# Mutating a nanobody against a Providencia DUF3850 protein

The target is a DUF3850 domain-containing protein from Providencia.

Target sequence: MAKHLLKIKPEYFEKILRKEKRAEFRHNDRNFLCTDILILQEIKLTCGSRQGGEYTGREITCVITDVTKVNDVYAELAHLPEFVMLSFLVVERRL

Starting nanobody, numbered sequentially along the chain: EVQLVESGGGLVQAGGSLRLSCAASGSIFRIIATRWYRQAPGKQRELVASIFFNGYRKYVDSVKGRFTISRDNAENTLYLQMNSLKPEDTAVYYCWDLYYSKDLYEYWGQGTQVTVSS

Co-folded model of the target and the binder:
């Protein structure tokens, strides 16, 4: 089981809390596997202080239930960098 | 602490069935997911089946339709029903549990041998 720390903007963080959003669309830049853990760390963009923004301290912990590779569904996109849809269940929230 | 103990392995002829059990004991926390893995001699440990806390189940393609994972939450016991066994199913089978209590904790069983003769 691997843990993946991912940054998430406040808008999408809130959608997960409201149970409106149940998957993450990400660049396939690492080996995401079923039963791996996503730790979604809320990051708020701040003007003028730093380029990457600031962590709010809020986190959502999720377990990956499915990994869908976009290129397996849309073979015509195989010439582009690969993206994945990470379906998950929320395990815990730190607000 | 949690201890996992597998049982139900043995020698069986091809086409036969076995039911593996994995009993969890000790300080049982919130279960997130449980799995069966197997390791054949000279090979890497591989995933066989998973069950998540909401009852969702997943299997590797090679065992779909033959194996069934289930869990008795009252007894904290994980099962693997293995039907239509093949010689390539021969391996040591391990259970694996993922718990949450302030943090994530994973535990492994000791393994039980399954041998399928042709």
């Amino acid at each position: 089981m691997a843990k993946h720390l991912l940054k998430i903007k406040p808008e999408y963080f809130e959608k997960i809390l409201r149970k409106e959003k149940r998957a993450e669309f990400r660049h396939n830049d690492r080996n995401f596997l079923c039963t791996d853990i996503l730790i979604l760390q809320e990051i708020k963009l701040t003007c003028g202080s730093r380029q990457g923004g600031e962590y709010t301290g809020r986190e959502i912990t999720c377990v990956i239930t499915d990994v869908t590779k976009v290129n397996d569904v849309y073979a015509e996109l195989a010439h582009l960098p690969e993206f994945v849809m990470l379906s998950f269940l929320v395990v815990e929230r730190r607000l | 602490e949690v201890q996992l103990v597998e049982s139900g392995g043995g020698l069986v002829q091809a086409g036969g069935s076995l039911r593996l059990s994995c009993a969890a004991s000790g300080s049982i926390f919130r279960i997130i997911a449980t799995r069966w893995y197997r390791q054949a001699p000279g090979k890497q440990r591989e995933l066989v089946a998973s069950i998540f806390f909401n009852g969702y189940r997943k299997y590797v393609d090679s065992v779909k339709g033959r194996f069934t994972i289930s869990r008795d939450n009252a007894e904290n016991t994980l099962y693997l029903q293995m039907n239509s066994l093949k010689p390539e199913d021969t391996a040591v089978y391990y259970c694996w549990d993922l718990y949450y209590s302030k943090d994530l904790y994973e535990y492994w069983g000791q393994g039980t041998q399954v041998t399928v003769s042709s």

All structures and binding effects described here are computed predictions, and none has been measured.

## CDR2 and CDR3 near target T65 and V91

What happens when the starting nanobody takes K58Q in CDR2?

Prediction: The modelled interface deteriorates. Binder K58 lies against target C34, hydrogen bonds to the backbone of T65 and forms a salt bridge with D66. With Q58, the complex has no reliable placement. Glutamine can donate a hydrogen bond but carries no charge, so losing the pairing with D66 is a likely cause. The starting design remains the current lead.

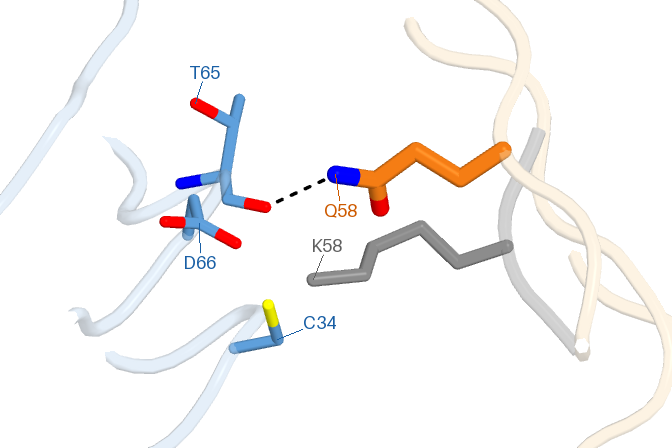
K58Q beside target C34, T65 and D66, with the old side chain in gray, the new one in orange and target residues in blue. Only one of the repeated predictions is pictured each time, with dashes for its possible hydrogen bonds; the discussion ignores those that don't recur across predictions.

How does a variant combining Y56L in CDR2 with K102R in CDR3 fare?

Prediction: The modelled interface improves. Binder L56 rests on target T65 as Y56 did, so this contact does not require an aromatic ring. Neither lysine nor arginine at 102 touches the target consistently. The contacts do not explain the gain, and neither mutation can be credited separately. Both are carried into the current lead.

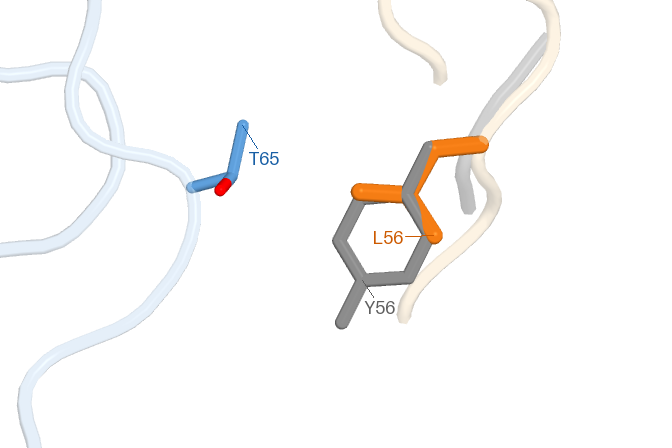
Y56L next to target T65.

What does Y100S in CDR3 do?

Prediction: The modelled interface holds about steady. Binder Y100 lies across target V91 and E92, which the small serine only grazes. Meanwhile, binder L98 gains a contact with target M1, and binder E106 hydrogen bonds to the M1 backbone. These additions may offset the missing ring. The current lead keeps Y100.

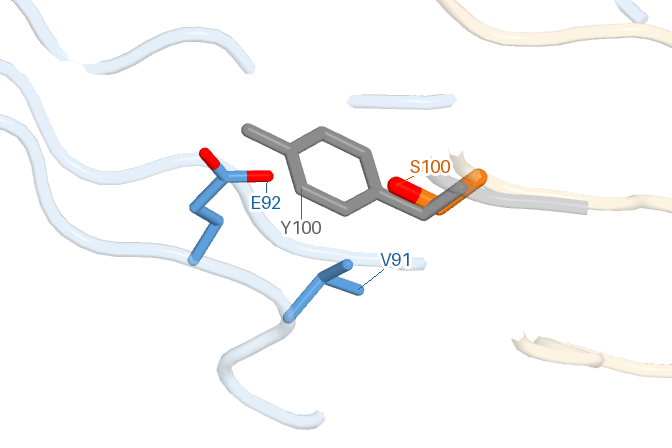
Y100S with target V91 and E92.

What follows from K58F in CDR2?

Prediction: The modelled interface deteriorates sharply. Binder F58 leans on target C34, but the lysine's hydrogen bond to the T65 backbone and its salt bridge with D66 are gone. Binder L104 also loses contact with target K3. Both glutamine and phenylalanine remove the positive charge, which suggests that this site favors a partner for the acidic D66. K58 stays.

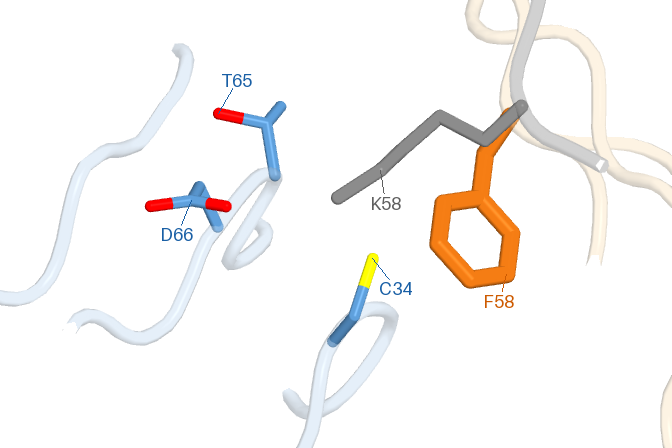
K58F alongside target C34, T65 and D66.

## CDR1 and its neighboring loops, from target M1 to E92

How does the current lead respond to R35Y in CDR1?

Prediction: A large deterioration of the modelled interface follows. Binder R35 hydrogen bonds to the backbone of target C34 and to T35, and also lies against T35. The tyrosine variant settles into no dependable binding position. A rigid ring with one hydroxyl probably cannot reproduce the flexible reach and multiple donors of arginine. R35 is retained.

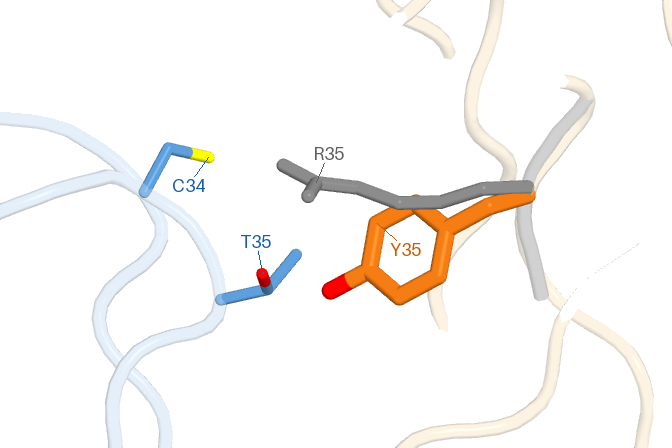
R35Y near target C34 and T35, with the variant laid onto the earlier design's pose.

What is the effect of L104I in CDR3?

Prediction: The modelled interface improves. In the current lead, binder L104 contacts target K3 and I37. Isoleucine keeps both and also reaches M1, while binder L98 gains a contact with M1 too. The two side chains are equal in size but branch at different points, so the gain plausibly comes from a better fit against this largely nonpolar patch. I104 joins the current lead.

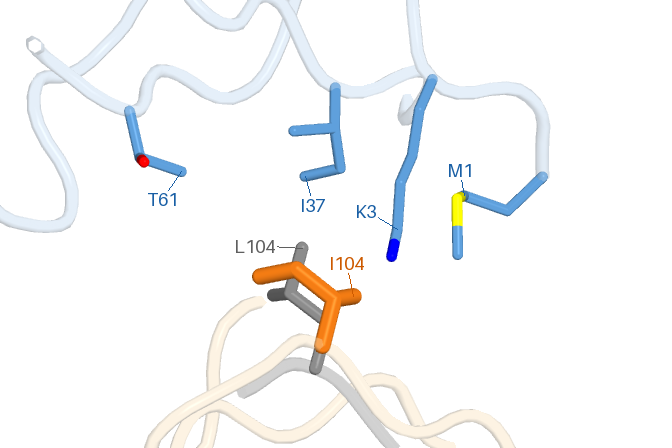
L104I among target M1, K3, I37 and T61.

What happens when I32V in CDR1 is paired with E106D in CDR3?

Prediction: The modelled interface deteriorates greatly. Binder I32 sits on target V63 and V91, whereas V32 has no lasting contact. Binder E106 only brushes target M1, and D106 has no stable partner. The nanobody shifts on the target, and its I104 loses K3. Shortening the hydrophobic side chain at 32 is a plausible cause, but the pair does not isolate it. Neither mutation is kept.

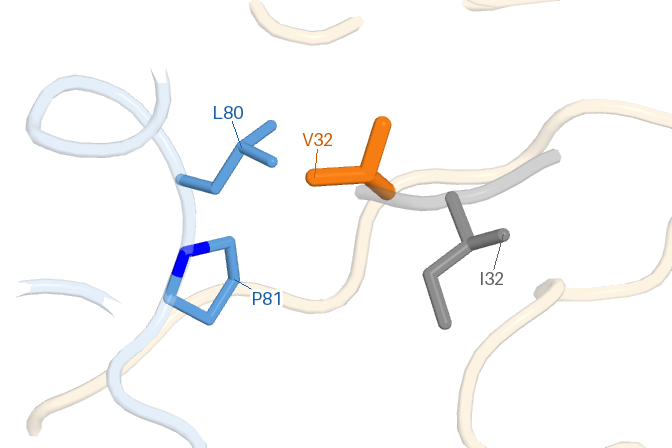
I32V with target L80 and P81, showing the old binder laid onto the new pose.

How do F53Y in CDR2 and L98F in CDR3 fare together?

Prediction: Here the modelled interface deteriorates severely. In the current lead, binder F53 touches target L89 and binder L98 touches target M1. The variant cannot be placed with confidence. One mutation adds a polar hydroxyl near a leucine, and the other adds a bulky ring near a methionine. Either or both could disturb the fit, and both are dropped.

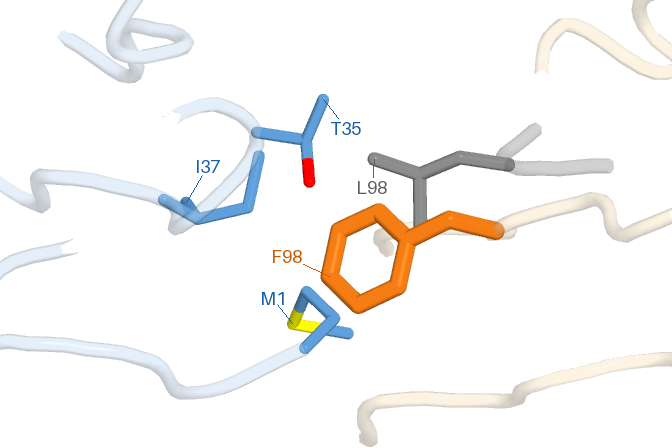
L98F near target M1, T35 and I37, with the variant laid onto the earlier design's pose.

What does Y100Q in CDR3 change?

Prediction: The modelled interface is essentially level with that of the current lead. Binder Q100 trades the tyrosine's packing on target V91 and E92 for a hydrogen bond to E92, and binder E106 bonds to the backbone of target M1. However, binder R35 and F52 lose their contacts with target C34, and binder I104 leaves target M1. The gains and losses appear to cancel, and Y100 stays.

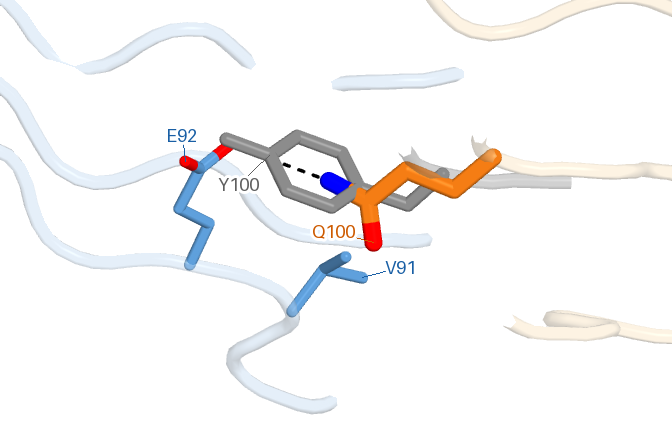
Y100Q beside target V91 and E92.

## The target strands around T35, V63 and V91

What comes of F52I in CDR2?

Prediction: The modelled interface deteriorates markedly. Binder F52 spans target C34, T35, V63, T65 and L89, while isoleucine retains only T35 and T65. Binder W96 loses target T35, and binder I104 loses target M1. New contacts from binder F53 to target V63, and from the backbone of binder R102 to target R94, do not compensate. Hydrophobicity alone seems insufficient without the breadth of the ring. F52 remains.

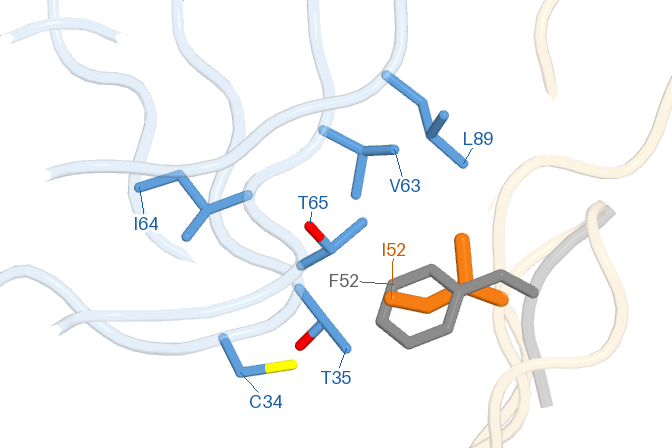
F52I among target C34, T35, V63, I64, T65 and L89.

How does the variant with S50K in CDR2 compare with the current lead?

Prediction: Its modelled interface deteriorates by a wide margin. Binder S50 makes no regular contact with the target, yet with lysine the binding arrangement becomes uncertain. No lost contact at 50 explains this. A long, charged side chain may crowd the nearby interface or repel the binder's own R35 and K58. Serine is kept.

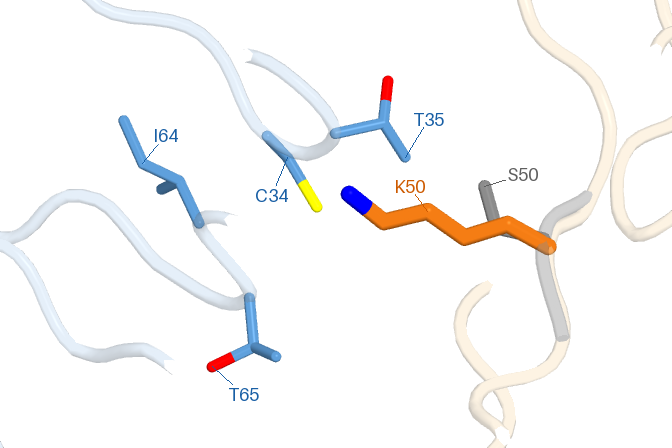
S50K near target C34, T35, I64 and T65, with the variant laid onto the earlier design's pose.

What is the result of F52A in CDR2?

Prediction: The modelled interface deteriorates steeply. The current lead's F52 covers target C34, T35, V63, T65 and L89, and the alanine variant yields no trustworthy complex. A methyl group probably leaves most of that surface uncovered, in line with the reduced coverage seen for isoleucine. The mutation is discarded.

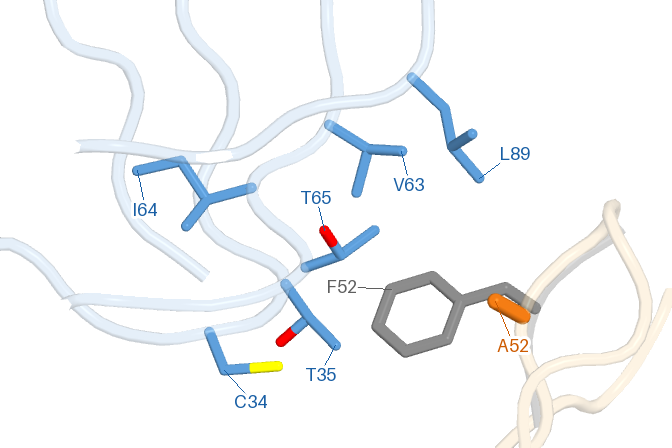
F52A with target C34, T35, V63, I64, T65 and L89, the variant being laid onto the earlier design's pose.

What do Y100F and E106V, both in CDR3, do in combination?

Prediction: Little changes in the quality of the modelled interface. Binder F100 lies on target V91 and E92 just as tyrosine does, so that packing needs no hydroxyl. Binder V106 makes a nonpolar contact with target M1, which glutamate only skimmed, while binder I104 loses target K3. The separate effects are unknown, and neither mutation enters the current lead.

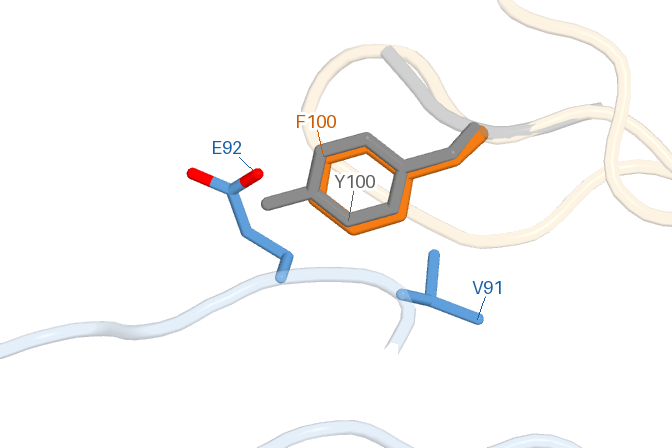
Y100F against target V91 and E92.

How does N54Y in CDR2 affect the complex?

Prediction: The modelled interface suffers a large deterioration. Binder N54 rests against target L89, and the tyrosine variant has no well-defined position on the target. Although a ring can pair well with leucine, there may be too little room here, or the loop may depend on asparagine for its shape. N54 stays.

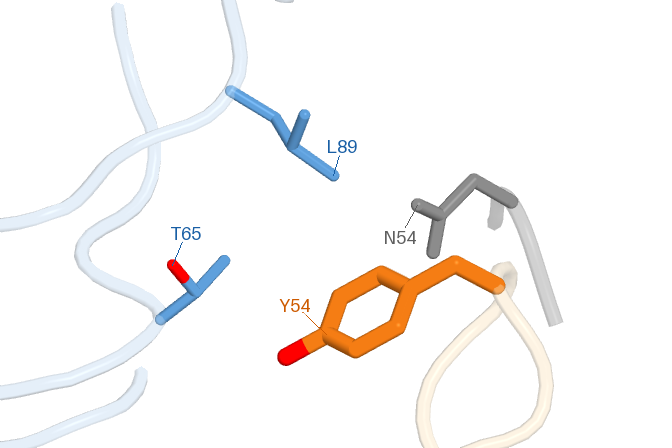
N54Y near target T65 and L89.

What happens with Y100L in CDR3?

Prediction: The modelled interface improves. Binder L100 contacts target V91 and E92, as tyrosine did, while binder I104 gives up its contact with target K3. No new partner accounts for the gain. Serine, glutamine and phenylalanine (the last together with E106V) all left the outcome about level, so leucine may simply fit this tolerant site more closely. L100 is carried into the current lead.

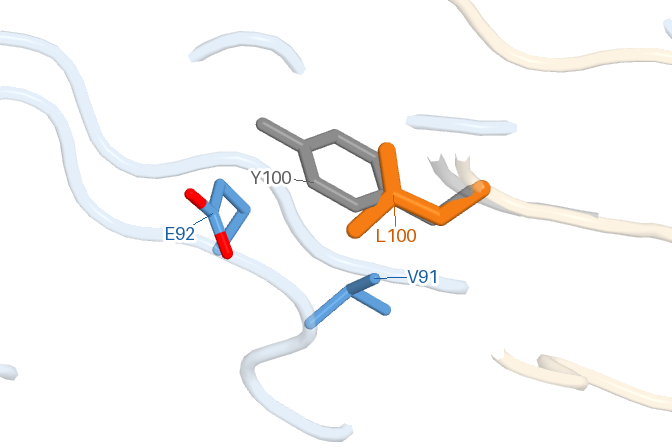
Y100L next to target V91 and E92.

How does the current lead fare with F52G in CDR2?

Prediction: The modelled interface deteriorates drastically. Glycine removes the side chain that covers target C34, T35, V63, T65 and L89, and no convincing arrangement of the complex emerges. Extra backbone flexibility may contribute, but the shared feature of the isoleucine, alanine and glycine variants is the loss of a broad ring. F52 is retained.

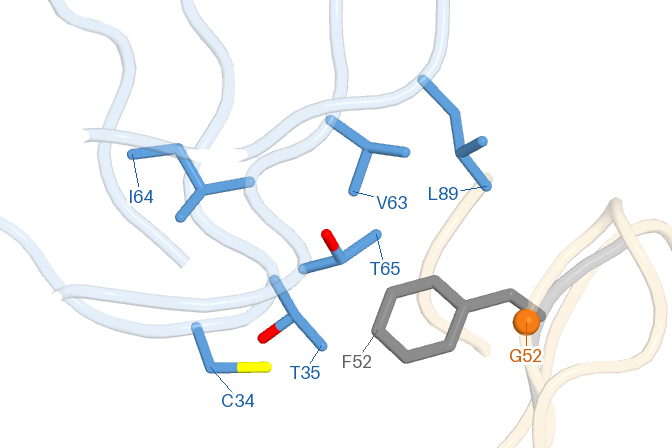
F52G with target C34, T35, V63, I64, T65 and L89, the variant being laid onto the earlier design's pose.

What does A33T in CDR1 do?

Prediction: The modelled interface deteriorates substantially. Binder A33 makes only glancing contact with target T35, and the threonine variant cannot be positioned reliably. That faint contact explains little on its own. A branched side chain may not fit between the target and the surrounding binder residues. Alanine stays.

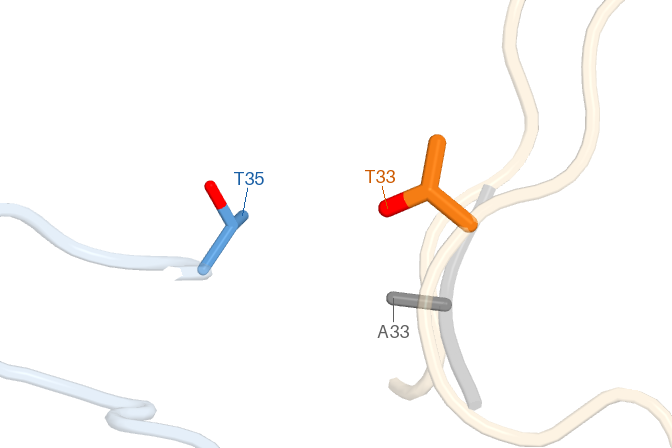
A33T beside target T35.

## The whole interface

The best design carries Y56L, Y100L, K102R and L104I. Its modelled interface is greatly improved over the start and is predicted with confidence.

Final sequence: EVQLVESGGGLVQAGGSLRLSCAASGSIFRIIATRWYRQAPGKQRELVASIFFNGLRKYVDSVKGRFTISRDNAENTLYLQMNSLKPEDTAVYYCWDLYLSRDIYEYWGQGTQVTVSS

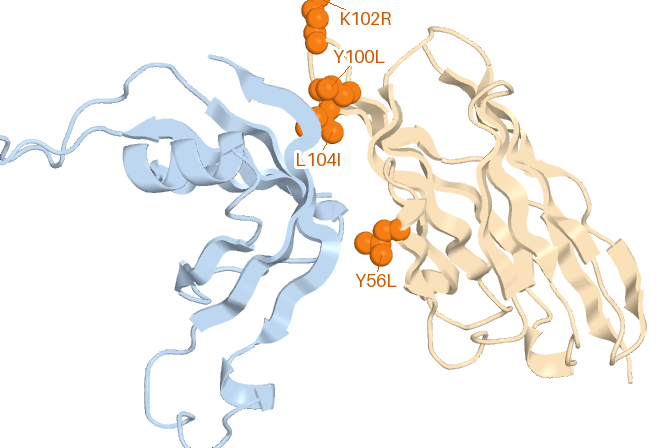
The final complex, with the target in pale blue, the binder in pale orange and side chains that differ from the start as orange spheres.

The predictions favor broad nonpolar coverage of the target's strands. Binder F52, spanning target C34, T35, V63, T65 and L89, is the clearest requirement, since every smaller replacement tried is costly. Binder I32 covers target V63 and V91, and binder F53 and N54 meet target L89. I32 and F53 were changed only in pairs, so their individual importance is less certain.

Around this packing, the predictions favor long, positive side chains: binder K58 for target D66 and the T65 backbone, and binder R35 for target T35 and the C34 backbone. Salt bridges from binder R30 to target E92 and from binder D103 to target K3 persist, though no variant tests them.

Medium-sized aliphatic residues suit the remaining patches. Binder I104 is favored against target M1 and I37, and leucine is the best option tried at the tolerant position 100, against target V91 and E92. Binder L56 on target T65 is favored only jointly with R102.

The predictions argue against shrinking binder F52, removing the charge at 58, putting tyrosine at 35 or 54, and enlarging A33 or S50, two positions that appear to need small side chains even though they make little or no contact with the target.